# Nanobody mutations at a MazG domain interface

The target is the NTP pyrophosphohydrolase MazG putative catalytic core domain-containing protein from Myxococcota.

Target sequence: MKASVIRKLAKEHTLEELEAGAESIAENETDTLGVEGDDLGEKLTHVMLAIRIVSRMNAGEDLKDAFRAEMSAVREILENE

Starting nanobody, numbered sequentially along the chain: QVQLQESGGGLVQAGGSLRLSCAASGRPEIKIEVGWFRQAPGKEREFVAAVLSYVTVTYYADSVKGRFTISRDNAKNTVFLQMNSLKPEDTAVYYCAGRIYFPLNYGEGTFDYWGKGTQVTVSS

In silico complex, binder last:
Amino acid sequence: MKASVIRKLAKEHTLEELEAGAESIAENETDTLGVEGDDLGEKLTHVMLAIRIVSRMNAGEDLKDAFRAEMSAVREILENE
Amino acid sequence: QVQLQESGGGLVQAGGSLRLSCAASGRPEIKIEVGWFRQAPGKEREFVAAVLSYVTVTYYADSVKGRFTISRDNAKNTVFLQMNSLKPEDTAVYYCAGRIYFPLNYGEGTFDYWGKGTQVTVSS
Repeated sequence: MKASVIRKLAKEHTLEELEAGAESIAENETDTLGVEGDDLGEKLTHVMLAIRIVSRMNAGEDLKDAFRAEMSAVREILENE
Repeated sequence: QVQLQESGGGLVQAGGSLRLSCAASGRPEIKIEVGWFRQAPGKEREFVAAVLSYVTVTYYADSVKGRFTISRDNAKNTVFLQMNSLKPEDTAVYYCAGRIYFPLNYGEGTFDYWGKGTQVTVSS
């Protein structure tokens, strides 16, 4: 998982585009967005986290704050394992 | 730390229905992907169903397709498994499980958080 890939996706795509891309990976094993990742699972993880960021941006947060919030939350979950 | 709690298990007659709930707590601002597994006595734990957050993608084990429906409540952090047309072979402990990563497989080793399980018993 690479934070720079997630930020780029959130910056370059709308929520609708990201949702369609996630669905294509999950249902059809097809990456329509050209997402960076070592496999389809990592690609899907990048897209799903970008969806969370864009959802915050659509609610009024700027990219920097939305990105920090989501990456901080992910880090906390992983460290509490 | 995310905590998962199942509810809704019980005893039901063959052909009947039950609805299981999986509630996530501990970190309500963090949404995780949730799936259901089950384990019958003397058998390995097996995948039942999963739903992806934010999109309408669901996946089912072949043995439950057409009978079970997984859904997510918009009230957040709760996932349901509607079980219809229950058979004695569905008797098992049902576990909800959670993960942050989305590998395109549903092996139990890909899930990081587990509930304690709820017993479902289907009598003939």

All structures and effects on binding are a prediction model's estimates, presumably reasonable but not measured.

## The three CDR loops

Round 1 makes L52M and Y54R in the binder's CDR2. The starting design, the first baseline, has no reliable placement on the target, so its contacts are unknown. The variant ranks worse. It cannot be placed either, leaving the loss unexplained.

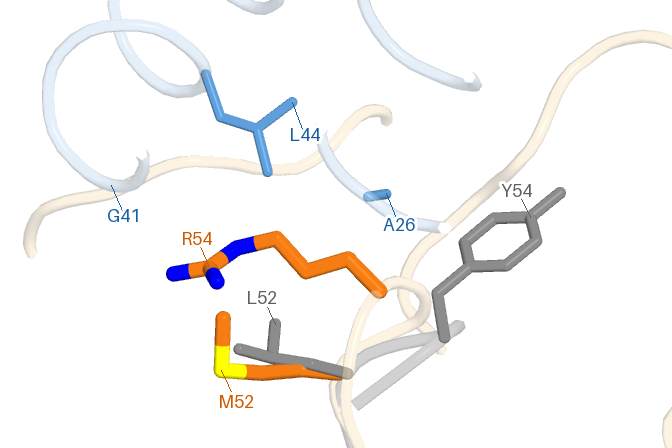
L52M and Y54R with target Ala26, Gly41 and Leu44; in close-ups, old side chains are gray, new ones orange and target residues blue. Each close-up shows one of several predicted models, with close polar atoms joined by dashes; the text follows the consensus of the predictions, so the two can differ.

Round 2 tries I30L in CDR1 and I100V in CDR3, replacing two isoleucines with unknown partners. Predicted affinity is about the same, and neither is kept. Both swaps preserve aliphatic character, and the pose stays uncertain.

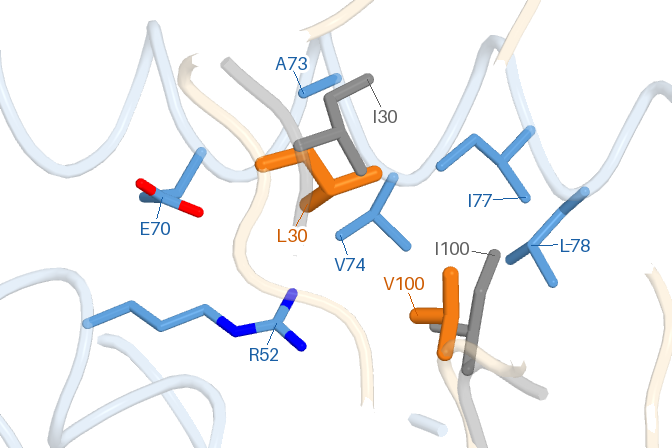
I30L and I100V with target Arg52, Ala73, Val74 and Ile77.

Round 3 pairs E29Y in CDR1 with V57L in CDR2, again with no contacts to go on. This is a poorer predicted binder. It trades an acid for a ring and enlarges a valine, but no dependable structure shows which matters.

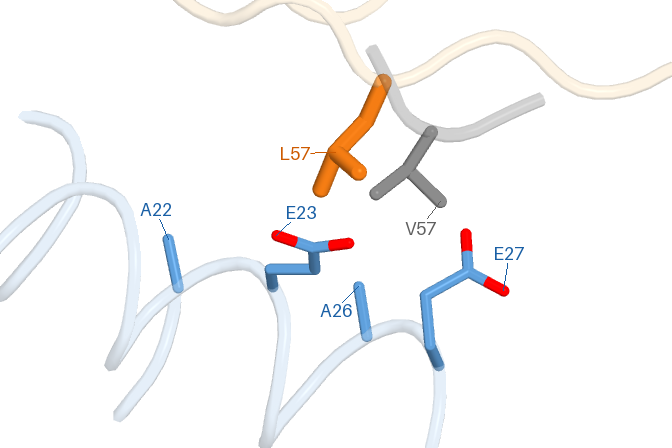
V57L with target Ala22, Glu23, Ala26 and Glu27.

In round 4, F102N and L104S make two hydrophobic CDR3 residues polar. The pair is predicted to impair binding. Losing nonpolar surface may be the cost, though the pose is unresolved before and after.

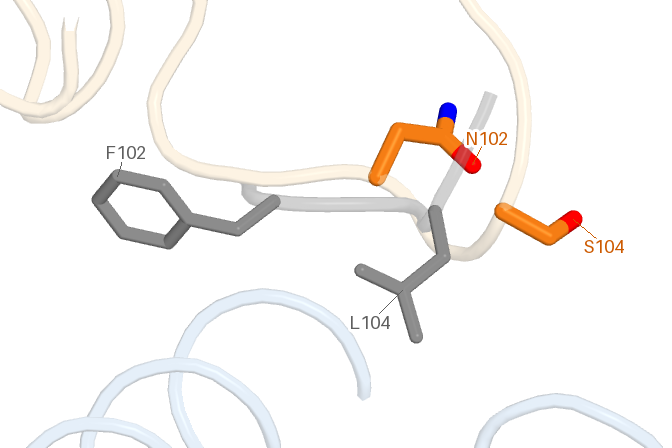
F102N and L104S, with no target residue close enough to draw.

Round 5 combines L52I in CDR2 with Y101G, L104I and D112E in CDR3. Predicted affinity is lower, so the starting design remains the baseline. There are no trustworthy contacts to explain why.

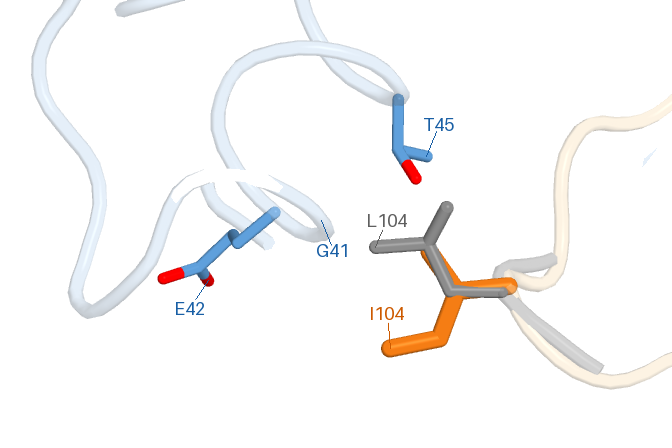
L104I with target Gly41, Glu42 and Thr45.

Round 6 makes Y101R and L104M, at CDR3 positions whose partners are still unknown. The variant ranks better and becomes the baseline. It has a defined pose, with Met104 resting against target Ile25 and Leu40, and Arg101 grazing target Thr45 and Leu78. Flexible methionine may fit this hydrophobic patch better than branched leucine, but either mutation could be responsible.

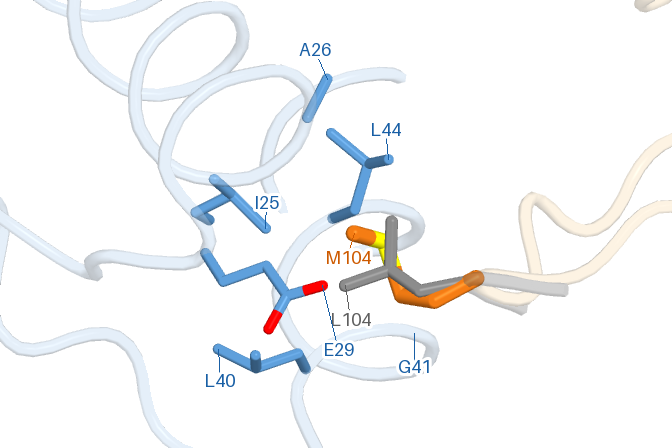
L104M with target Ile25, Leu40, Gly41 and Leu44.

## Around target Met48 and the neighboring helix

Round 7 introduces I32F in CDR1 and F102L in CDR3. Ile32 only brushes target Arg52, while Phe102 lies against target Leu44, Thr45 and Met48, its backbone hydrogen-bonded to Thr45. Predicted affinity is higher, and both mutations carry forward.

Phe32 covers target Met48, Leu49 and Arg52, and Leu102 keeps all but the packing on Thr45. Binder Ile30 now packs against target Arg52, and binder Tyr54 hydrogen-bonds to it. Binder Lys31 loses its backbone bond to that arginine, and Ile100 and Met104 lose their packing on target Val74 and Ile25, respectively. The new ring plausibly buries more of the helix's nonpolar face, although its effect is not isolated.

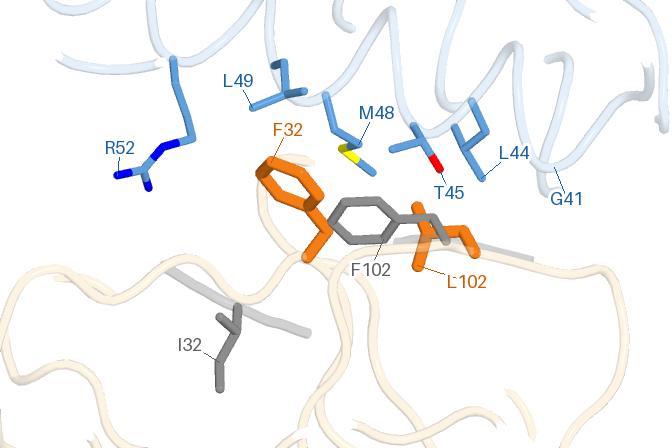
I32F and F102L with target Leu44, Thr45, Met48, Leu49 and Arg52.

Round 8 tests V55S and V57L in CDR2. Val55 sits against target Glu19 and Glu23, and Val57 against target Glu23, Ala26 and Glu27. The variant ranks far worse and is dropped. Its placement becomes unreliable; serine may offer too little packing surface, or leucine may crowd the helix.

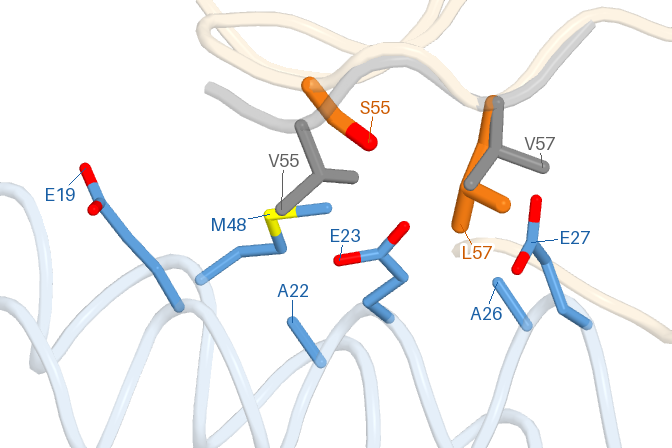
V55S and V57L with target Glu19, Glu23, Ala26 and Glu27.

## Target Arg52 and the interface edges

Round 9 makes E29L in CDR1 and M104L in CDR3. Binder Glu29 makes glancing contact with target Arg52, and Met104 leans on target Leu40 and Gly41. Predicted affinity is much lower, so the baseline stands. No clear pose remains. Removing an acid near arginine could hurt, as could restoring the branched side chain at 104.

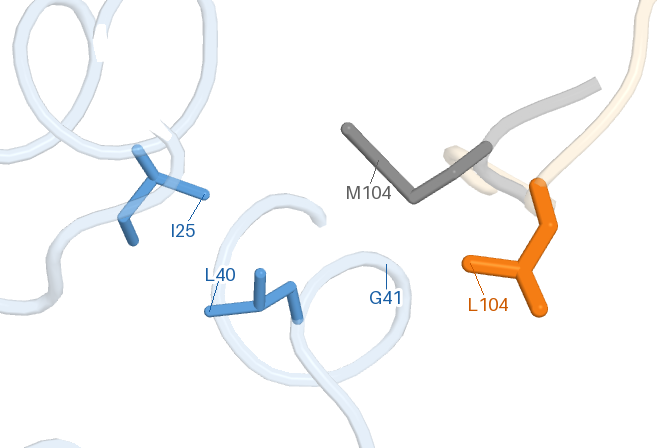
M104L with target Ile25, Leu40 and Gly41.

Round 10 applies E29D alone, shortening the acid that skims target Arg52. It is predicted to improve binding and joins the baseline. Asp29 touches that arginine just as lightly, so the contacts do not explain the gain. A shorter side chain may hold the charge more steadily.

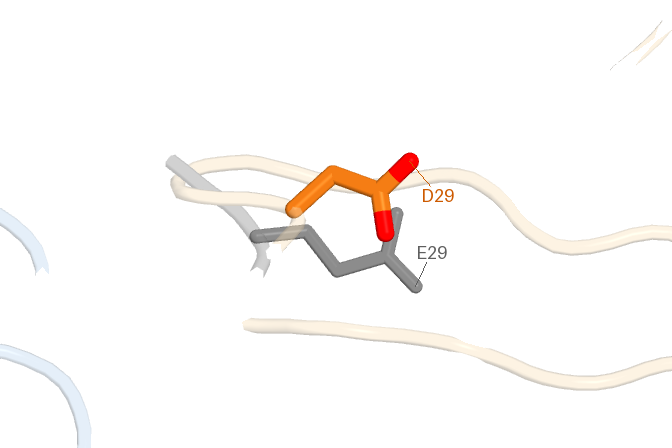
E29D, with no target residue near enough to be shown.

Round 11 pairs Y59I in CDR2 with D112Y in CDR3. Tyr59 hydrogen-bonds to the backbone of target Ala26, and Asp112 sits near the like charge of target Glu81. The result is a far poorer predicted binder and is discarded. Its pose is uncertain. Isoleucine has no hydroxyl to make the hydrogen bond, which may outweigh any relief of repulsion, or the new tyrosine may fit badly.

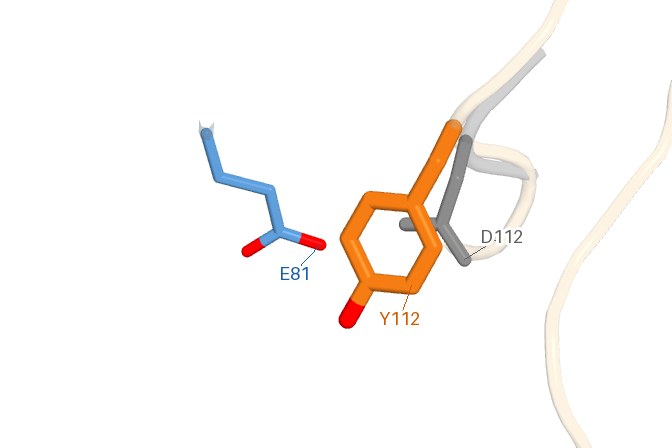
D112Y with target Glu81.

## CDR1, CDR3 and their surroundings

Round 12 brings I30L in CDR1 and P103S in CDR3. Ile30 packs against target Arg52, Ala73, Val74 and Ile77, while Pro103 has no consistent partner. The pair ranks better and is kept.

Leu30 retains target Ala73 and Ile77, and Ser103 just reaches target Gly41. Binder Asp29 gains a salt bridge and a backbone hydrogen bond with target Arg52, while binder Pro28 leaves target Ala73, Glu76 and Ile77. CDR1 seems to trade packing for polar anchoring. I30L brought no gain alongside I100V in round 2, so the benefit may depend on context or on Ser103.

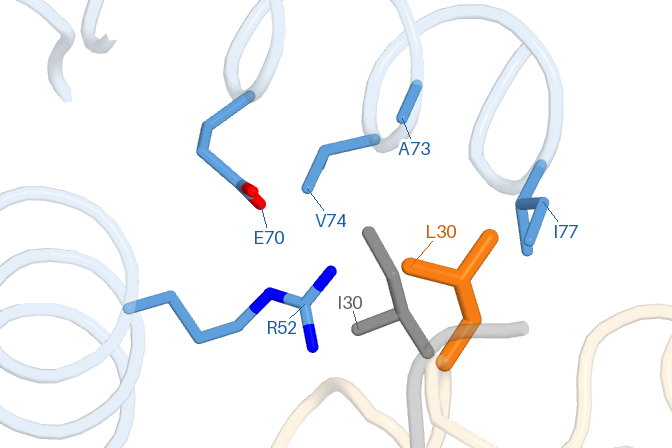
I30L with target Arg52, Ala73, Val74 and Ile77.

Round 13 tries F32M in CDR1 and I100N in CDR3. Phe32 lies across target Met48, Leu49 and Arg52, and Ile100 lightly touches target Thr45 and Val74. These mutations are predicted to impair binding severely and are not kept. The variant has no settled placement. Losing the ring, or putting an amide beside a nonpolar surface, could account for it.

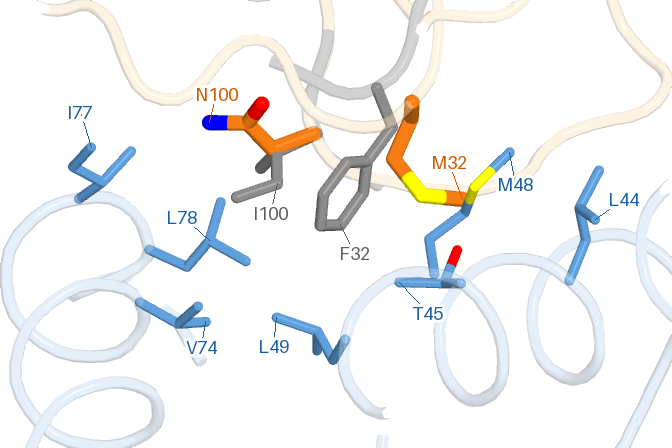
F32M and I100N with target Thr45, Met48, Leu49, Val74 and Ile77.

Round 14 makes P28A, K31I and V34T in CDR1, plus T56R in CDR2. Of the old residues, only Thr56 has even slight regular contact, with target Glu23 and Glu27. The variant is a better predicted binder, and all four enter the baseline.

None of the new residues holds a steady contact, though binder Leu30 now packs against target Arg52. A shift in CDR1 or long-range attraction between Arg56 and the acidic helix is possible, but the contacts single out no cause.

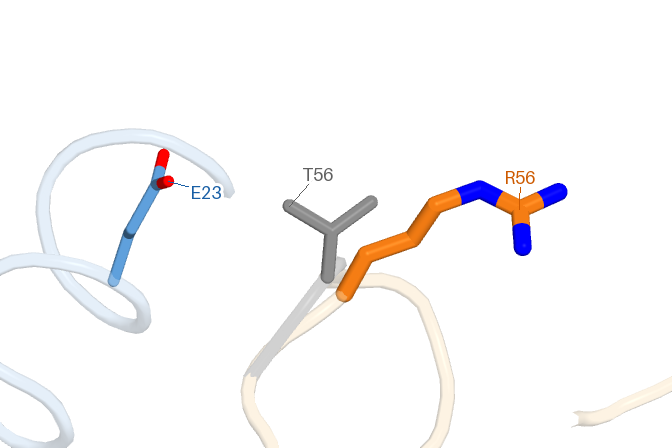
T56R with target Glu23.

Round 15 tests S103D in CDR3, where the serine grazes target Gly41. Predicted affinity is essentially unchanged, and serine stays. Aspartate makes the same marginal contact, suggesting that the position tolerates either small polar residue.

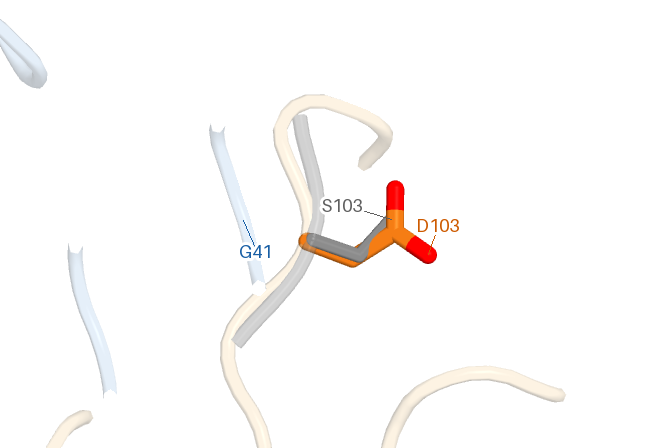
S103D with target Gly41.

Round 16 combines D29E in CDR1 with L102R in CDR3. Asp29 has its salt bridge and backbone bond to target Arg52; Leu102 rests on target Leu44 and Met48 and bonds through its backbone to Thr45. The variant ranks much worse and is dropped. It lacks a credible pose. A charge on this hydrophobic patch is probably costly, and D29E also reverses the favorable mutation of round 10.

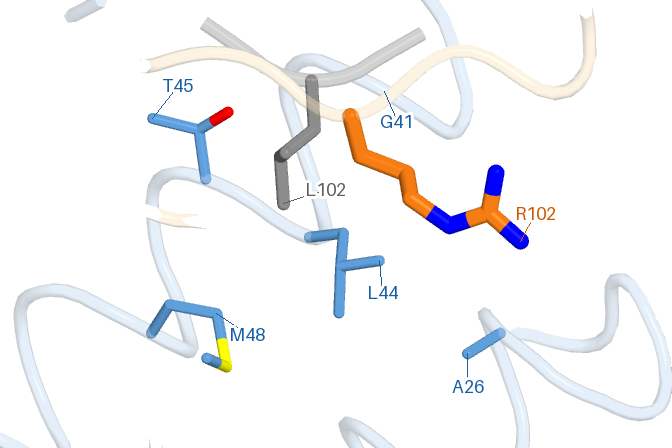
L102R with target Leu44, Thr45 and Met48.

## The whole interface

The best design comes from round 14. It ranks far better than the start and has a confidently predicted interface.

Final sequence: QVQLQESGGGLVQAGGSLRLSCAASGRADLIFETGWFRQAPGKEREFVAAVLSYVRVTYYADSVKGRFTISRDNAKNTVFLQMNSLKPEDTAVYYCAGRIRLSMNYGEGTFDYWGKGTQVTVSS

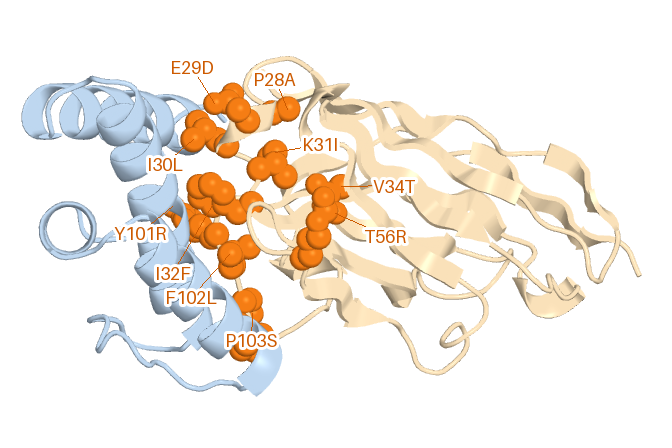
The final complex, with the target pale blue, the binder pale orange and side chains that differ from the start as orange spheres.

The predictions favor hydrophobic cover over target Leu44, Met48 and Leu49, supplied by binder Phe32, Leu52, Tyr54 and Leu102, with Met104 reaching target Leu40. Target Arg52 is best met by a short acid at binder position 29, supported by a hydrogen bond from Tyr54 and packing from Leu30 and Phe32. Binder Val2, Leu30, Ile100 and Arg101 cover the nonpolar patch of target Ala73, Val74, Ile77 and Leu78. On the target's acidic helix, the modelled interface uses compact binder valines at 55 and 57 and a hydrogen bond from Tyr59.

The predictions argue against polar or charged residues at binder positions 100 and 102, removing the rings at 32, 54 or 59, and replacing Asp29, Met104 or the two CDR2 valines. Most of these cautions come from combined mutations; only the preference for aspartate over glutamate at 29 and the tolerance at 103 are tested alone.